# Shaping a minibinder for a DUF3168 domain

A glutamate on one of the target's helices is the landmark of this site, met by both a loop and a helix of the starting binder. The target is a DUF3168 domain-containing protein, and the binder is a 76-residue miniprotein. Every structure and binding outcome here is a computed prediction, and none has been measured.

Target sequence: MIDVESQIYTPIAVALRETFPGIDVSGEYVKAPSAFPHVSIVEQDNYPTLEHLSTSDKEQFATLMYEVNVYSNKSTSKKSQCRNIMKVIDDLMYQRNFTRISLSPIPNLENASIYRLVARYRAETDGTNLYRR

Starting binder: NLSALSPSEKRRLIILISMILADLLYDEQQEEQAAAAAANAGDAGDEDAEEDREEREQTIAQLQERLIRFLKEMMQ

Here is the predicted structure of the unmutated complex.
């Protein structure tokens, strides 16, 4: 069984903390972060891949979906900060065979001084390995 | 502690850090030129912009130190 904490979350969190001192990284979604920059890296979906269900008599494949949020409250460089943080995340997800499905800014209507960048990633797993599909 | 990363991932991270540093150094140069022009015009002291500049300079120094440390680790 793939250990998503040790294979996905932990390496990315380590890289972020070593690259950007003071960065706040969470494996759970935080609605209103109080420390910036903030990153959440959360598994969203884990569902069987229909292509393999009809041909497997004992092993199932699953599709893993991750949502990554990056927040910054800098006055003049919040967009640049979020993009630089996301570059590190994007490379590590790519090396783990994830495909980026989307990347977009999300407005914070309650506090316009906060910039939020959201990315979604997809990969397949057989319980042991990650595959780019 | 980069032990959670493979050697290939460490090498790619070094490249990414170098690219991020280049962008930050370019931005610092542009802001230093703008700050000098504003000071000559008597328009200096935006507290938020000065705070961002100080944080960027600190980030640059920290990334330089980390890049050197990562390179030393790869040589061992």
């Amino acid at each position: 069984m793939i250990d998503v904490e040790s294979q996905i979350y932990t390496p990315i969190a380590v890289a972020l903390r070593e690259t950007f001192p003071g960065i706040d990284v969470s494996g759970e979604y935080v609605k209103a972060p109080s420390a910036f920059p903030h990153v959440s890296i959360v598994e969203q979906d884990n569902y069987p891949t229909l292509e393999h269900l009809s041909t497997s008599d004992k092993e199932q494949f699953a599709t893993l979906m991750y949502e990554v949020n990056v927040y910054s409250n800098k006055s003049t460089s919040k967009k640049s900060q979020c993009r630089n943080i996301m570059k590190v995340i994007d490379d590590l997800m790519y090396q783990r065979n994830f495909t980026r499905i989307s990347l977009s800014p999300i407005p914070n209507l309650e506090n316009a001084s906060i910039y939020r960048l959201v990315a979604r990633y997809r990969a397949e797993t057989d319980g042991t390995n990650l595959y780019r599909r | 502690n980069l032990s959670a990363l493979s050697p290939s991932e460490k090498r790619r991270l070094i490249i990414l850090i170098s690219m991020i540093l280049a962008d930050l150094l370019y931005d610092e140069q542009q802001e230093e030129q703008a700050a000098a022009a504003a000071a000559n015009a008597g328009d200096a002291g935006d507290e938020d912009a000065e705070e961002d500049r100080e944080e960027r300079e600190q980030t640059i120094a920290q990334l330089q130190e980390r890049l050197i440390r990562f390179l030393k680790e790869m040589m061992q």

That glutamate is target Glu18. The binder's first helix lies across two target helices, while its second runs past Glu18 and reaches the target loop from Lys74 to Ser77. Each candidate is compared with the parent, the best design so far, and mutations are always in the binder.

## The first helix and its neighbors

In the starting binder, Arg12 rests against target Asp91 and Gln95, forming a salt bridge with the aspartate. Leu16 also touches Asp91, while Lys72 has no lasting partner. Consider p.Arg12Val, p.Leu16Val and p.Lys72Arg, which together are predicted to improve binding. Val12 stays against Asp91, Val16 meets target Lys87 and Val88, and Arg72 remains unengaged. Binder Ser8 gains hydrogen bonds to target Gln95, as does binder Glu55 to target Ser75. Shorter side chains may let the helix sit closer, though no single mutation can be credited. This candidate becomes the parent.

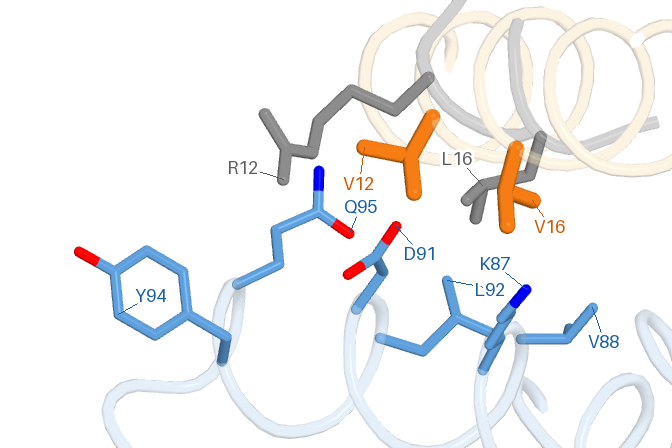
The p.Leu16Val and p.Arg12Val mutations near target Lys87, Val88, Asp91 and Gln95, with old side chains gray, new ones orange and target residues blue. These views use one predicted model apiece and draw its polar contacts as dashes; the text follows the consensus of the predictions, so the two can differ.

The next candidate pairs p.Asn1Ile with p.Glu9His. Asn1 hydrogen-bonds through its backbone to target Glu18, and Glu9 touches target Leu92 and forms a salt bridge with Arg96. Judged against the parent, the pair confers much weaker predicted binding. No reliable pose emerges. Losing the negative charge beside Arg96 is a plausible cause, but the two mutations are not separated.

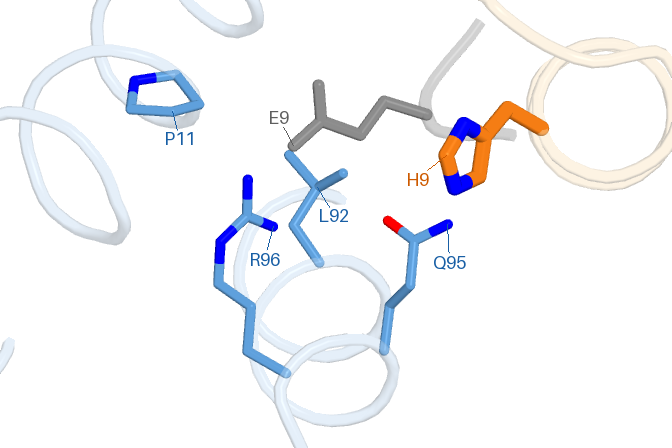
The p.Glu9His mutation, overlaid on the parent's pose, near target Leu92, Gln95 and Arg96.

Binder Ile20 lies against target Asn84. The forecast for p.Ile20Asn on this target: probable severe impairment. The binder no longer finds a dependable placement. Although its neighbor is polar, this position seems to need isoleucine's nonpolar bulk more than an amide.

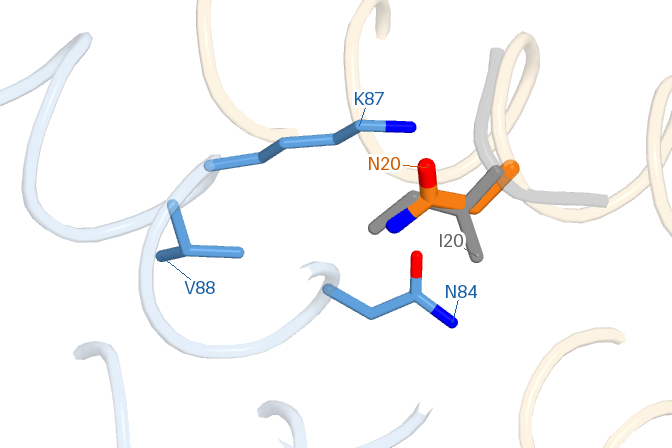
The p.Ile20Asn mutation, overlaid on the parent's pose, near target Asn84, Lys87 and Val88.

Binder Val16 sits against target Lys87 and Val88, while Glu55 touches target Lys74 and hydrogen-bonds to Ser75, Thr76 and Ser77. Consider p.Val16Ile with p.Glu55Leu, which the prediction expects to worsen binding sharply. The pose becomes uncertain. Leucine's side chain cannot make those hydrogen bonds, and isoleucine may crowd the helix contact, so either could be responsible. The parent stays.

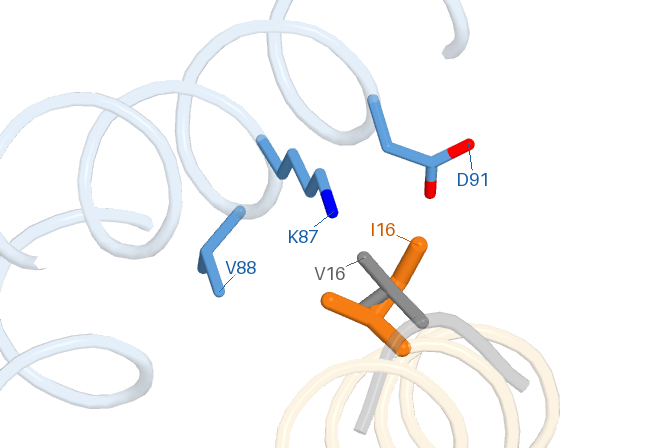
The p.Val16Ile mutation near target Lys87, Val88 and Asp91.

Binder Leu13 touches target Ala15. Judged against the parent, p.Leu13Val confers greatly improved predicted binding. Val13 only grazes target Ala15, Thr19, Val88 and Leu92, but binder Val12 now reaches Leu92, while Asp52 loses a backbone hydrogen bond to target Thr76. The smaller residue may help its neighbors settle, although the contacts hardly explain so large a gain. Val13 is carried forward.

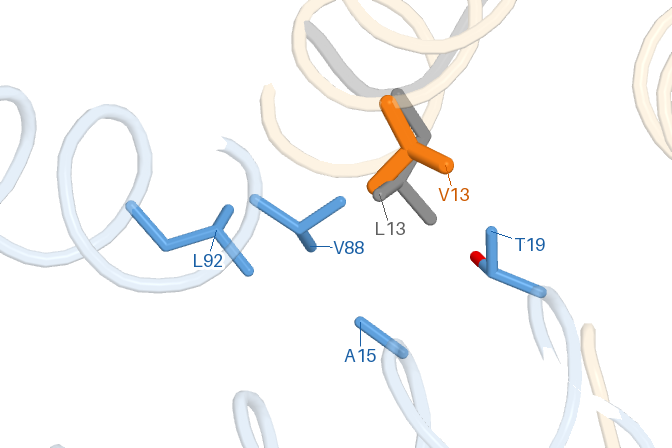
The p.Leu13Val mutation among target Ala15, Thr19, Val88 and Leu92.

## Around the second helix

Binder Phe70 lays its ring against target Glu18. The modelled effect of p.Phe70His on the target: probable large impairment. His70 keeps that contact and adds a hydrogen bond, but the first helix rearranges its contacts. Binder Ser8 loses its backbone bond to target Gln95, and Ile20 trades target Asn84 for Phe20. A nonpolar ring here may help hold the binder in register, which would matter more than the added bond.

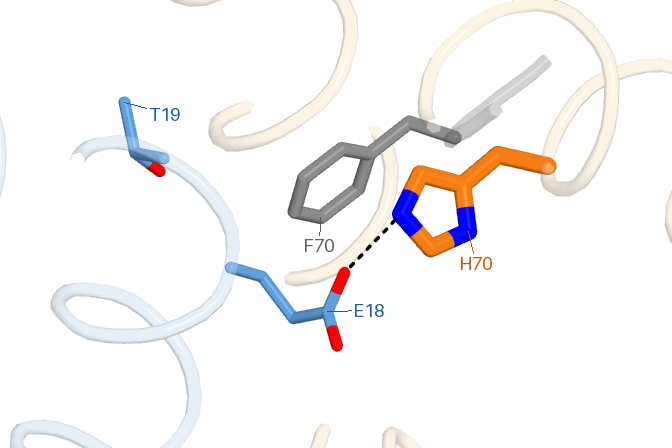
The p.Phe70His mutation beside target Glu18 and Thr19.

Binder Met19 just brushes target Lys87, and Glu55 hydrogen-bonds along the target loop from Ser75 to Ser77. Consider p.Met19Arg with p.Glu55Asp, which are computed to improve binding. Arg19 forms a salt bridge with target Asp91. Asp55 forms another with Lys74 and keeps a hydrogen bond to Ser77, and binder Val13 settles onto target Leu92. Both new residues meet an opposite charge, so either or both may contribute. The new parent carries both.

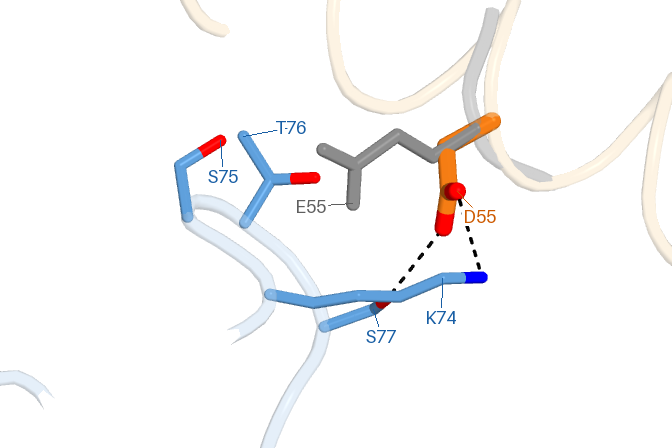
The p.Glu55Asp mutation beside target Lys74, Ser75, Thr76 and Ser77.

Gly45, in a binder loop, makes no sustained contact with the target. Judged against the parent, p.Gly45Ala confers essentially no change in predicted binding. Ala45 is equally detached, which probably explains the indifference, and the parent keeps its glycine.

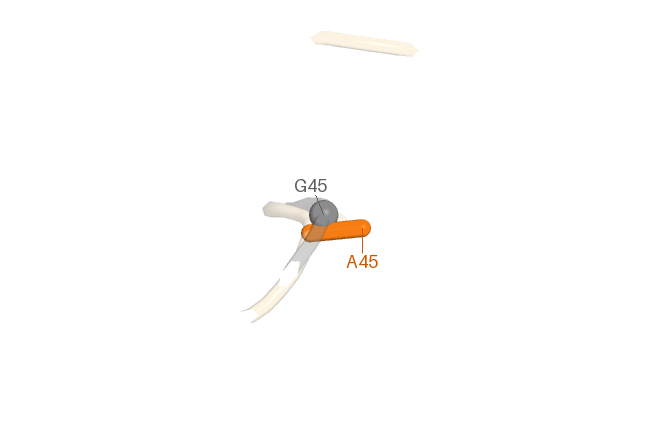
The p.Gly45Ala mutation, with no target residue near enough to draw.

## The faces of both helices

Binder Val16 now touches target Lys87, Val88 and Asp91, and Phe70 still covers Glu18. The prediction for p.Val16Gln with p.Phe70Tyr: probable heavy impairment. Gln16 hydrogen-bonds to Asp91 and Tyr70 to Glu18. However, binder Arg19 loses its salt bridge and ends up near the like charge of target Lys87, and Val13 leaves target Leu92. Glutamine may be competing with Arg19 for the aspartate, though the tyrosine could also disturb the fit.

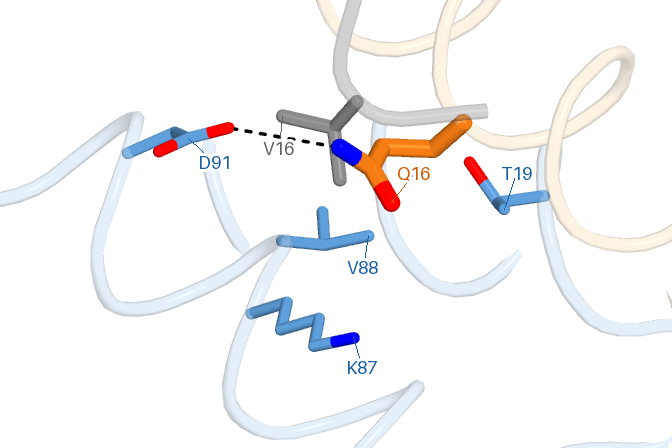
The p.Val16Gln mutation near target Thr19, Lys87, Val88 and Asp91.

Binder Val12 nestles against target Asp91, Leu92 and Gln95. Consider p.Val12Tyr, which is expected to worsen binding greatly. No trustworthy arrangement of the complex appears. The starting design accommodates a long, flexible arginine here, so the difficulty may be tyrosine's broad, rigid ring.

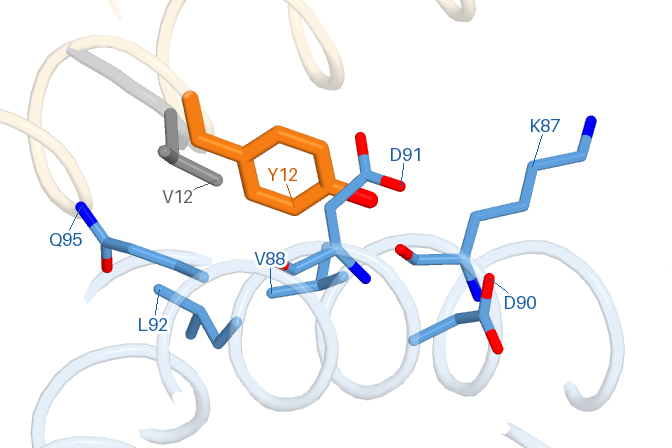
The p.Val12Tyr mutation, overlaid on the parent's pose, near target Asp91, Leu92 and Gln95.

Binder Ser8 hydrogen-bonds to target Gln95 through both backbone and side chain, and Ile20 rests on target Asn84. Judged against the parent, p.Ser8Thr with p.Ile20Tyr confers much diminished predicted binding. The binder shifts. Thr8 has no stable partner, and Tyr20 spreads over target Thr19, Phe20, Lys87 and Val88. The ring may lever the helix out of place, though threonine's share is unknown.

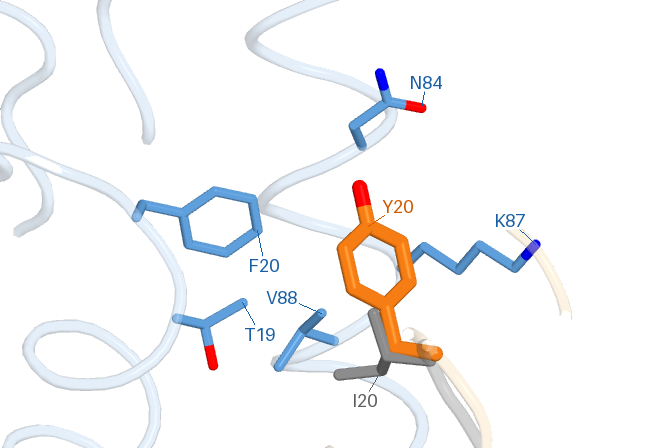
The p.Ile20Tyr mutation near target Thr19, Phe20, Asn84, Lys87 and Val88, with the parent overlaid on the new pose.

Binder Val13 contacts target Leu92, and Ile17 contacts target Thr19. The computed effect of p.Val13Leu with p.Ile17Thr: a probable wash. Leu13 returns to target Ala15, Thr17 only skims Thr19, and binder Phe70 picks up contact with Thr19. Given valine's earlier advantage, this is surprising. The smaller threonine may make room for leucine, but that remains a guess, and the parent is unchanged.

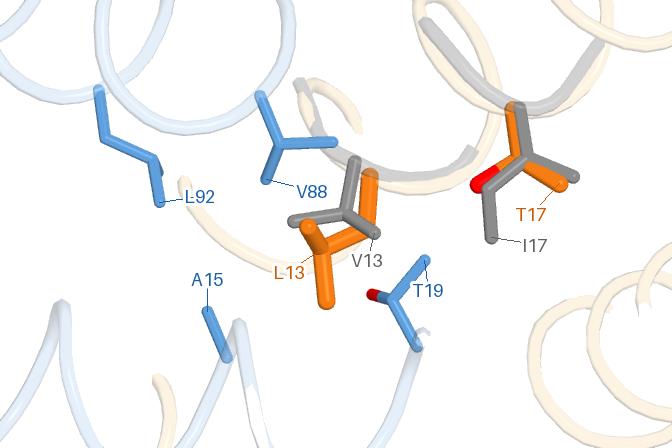
The p.Val13Leu and p.Ile17Thr mutations near target Ala15, Thr19, Val88 and Leu92.

Now consider p.Val13Leu with p.Phe70Lys, replacing the residues against target Leu92 and Glu18 respectively, which is predicted to worsen binding substantially. Leu13 again meets target Ala15, and Lys70 forms a salt bridge with Glu18. Yet the pose moves, and binder Asn1, Leu2 and Ala4 lose their hold on target Glu18 and Val14. Leucine may share the blame, but the result fits a preference for phenylalanine at position 70.

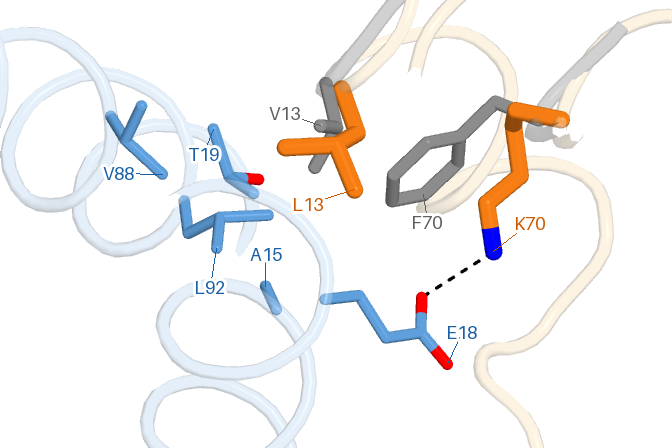
The p.Val13Leu and p.Phe70Lys mutations near target Ala15, Glu18, Thr19 and Leu92.

## The N-terminal loop

Binder Asn1 reaches target Glu18 with a backbone hydrogen bond. Judged against the parent, p.Asn1Ser confers about the same predicted binding. Ser1 makes the same bond, presumably because that contact does not need asparagine's side chain. The parent keeps Asn1.

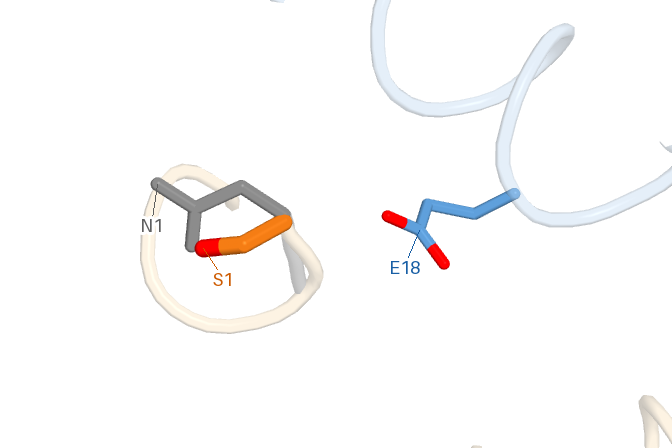
The p.Asn1Ser mutation beside target Glu18.

Binder Asn1 and Leu2 both engage target Glu18, while Glu9 lies against target Leu92 and pairs with Arg96. The forecast for p.Asn1Val, p.Leu2Val and p.Glu9Ser together: probable major impairment. Neither valine holds the target, and Ser9 offers Arg96 a hydrogen bond in place of the salt bridge. Binder Ser3 and Ala4 now bond to Glu18, but the loop loses contacts with target Pro11 and Val14. Both the rearranged loop and the missing charge are plausible causes.

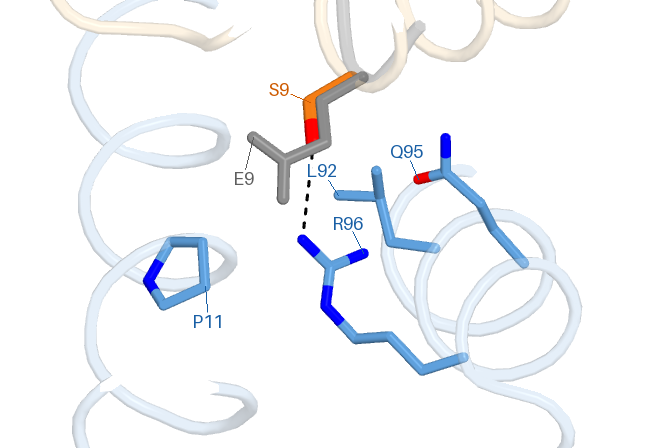
The p.Glu9Ser mutation near target Pro11, Leu92, Gln95 and Arg96.

## The contacts at target Asn84 and Thr76

Binder Ile20 still rests on target Asn84. Consider p.Ile20Val, which is modelled to worsen binding severely. The complex has no convincing pose. Valine is nonpolar and branched like isoleucine but one carbon shorter, which suggests that reach matters here as well as chemistry.

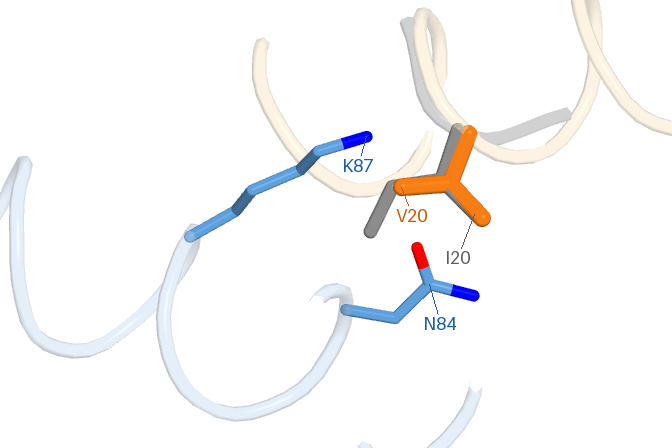
The p.Ile20Val mutation, overlaid on the parent's pose, near target Asn84 and Lys87.

Another candidate combines p.Ile20Val, facing target Asn84, with p.Glu51Asp, whose original glutamate touches target Thr76. Judged against the parent, the pair confers far weaker predicted binding. Again the placement is unresolved. Val20 does this on its own, so little can be learned about Asp51 except that it brings no rescue.

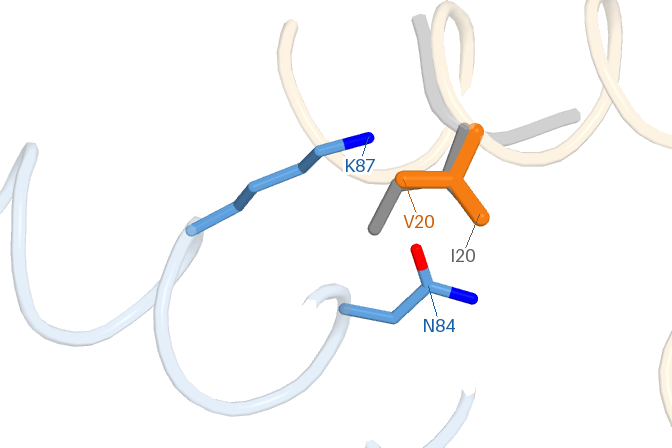
The p.Ile20Val mutation from this pair, overlaid on the parent's pose, near target Asn84 and Lys87.

## What the target asks of a binder

The best design carries p.Arg12Val, p.Leu13Val, p.Leu16Val, p.Met19Arg, p.Glu55Asp and p.Lys72Arg. Its interface is modelled with confidence, and its predicted binding is far better than that of the starting binder.

Final binder: NLSALSPSEKRVVIIVISRILADLLYDEQQEEQAAAAAANAGDAGDEDAEEDREDREQTIAQLQERLIRFLREMMQ

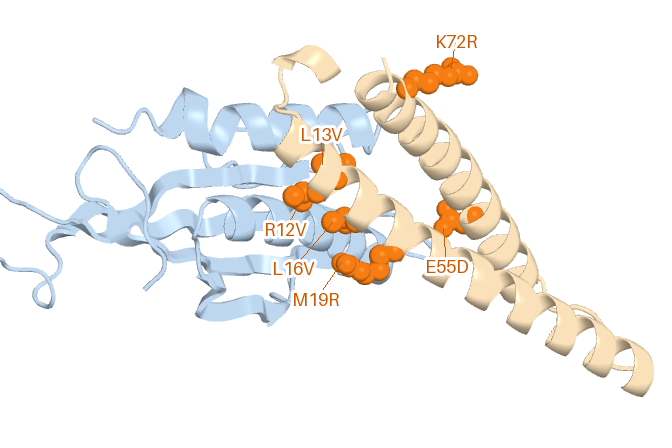
The whole final complex, with the target pale blue, the binder pale orange and side chains that differ from the start as orange spheres.

The predictions favor compact nonpolar residues where the first helix meets target Val88, Asp91 and Leu92, with valine at binder positions 12, 13 and 16. Leucine at 13 appears tolerable alongside Thr17. Position 20 favors isoleucine against target Asn84, and position 70 favors phenylalanine against Glu18.

Around this core, the favored design matches charges: binder Glu9 with target Arg96, Arg19 with Asp91, and Asp55 with Lys74. Binder Ser8 bonds to target Gln95, and the N-terminal loop lies along target Pro11, Val14, Ala15 and Glu18. These assignments are less certain because they rest on contacts and combined mutations. Serine at position 1 and alanine at 45 appear harmless.

The predictions argue against tyrosine at position 12, shortening Ile20 or making it polar, and trading Phe70 for a polar partner to Glu18. On this target, a new hydrogen bond or salt bridge seems worthwhile only when the surrounding fit survives.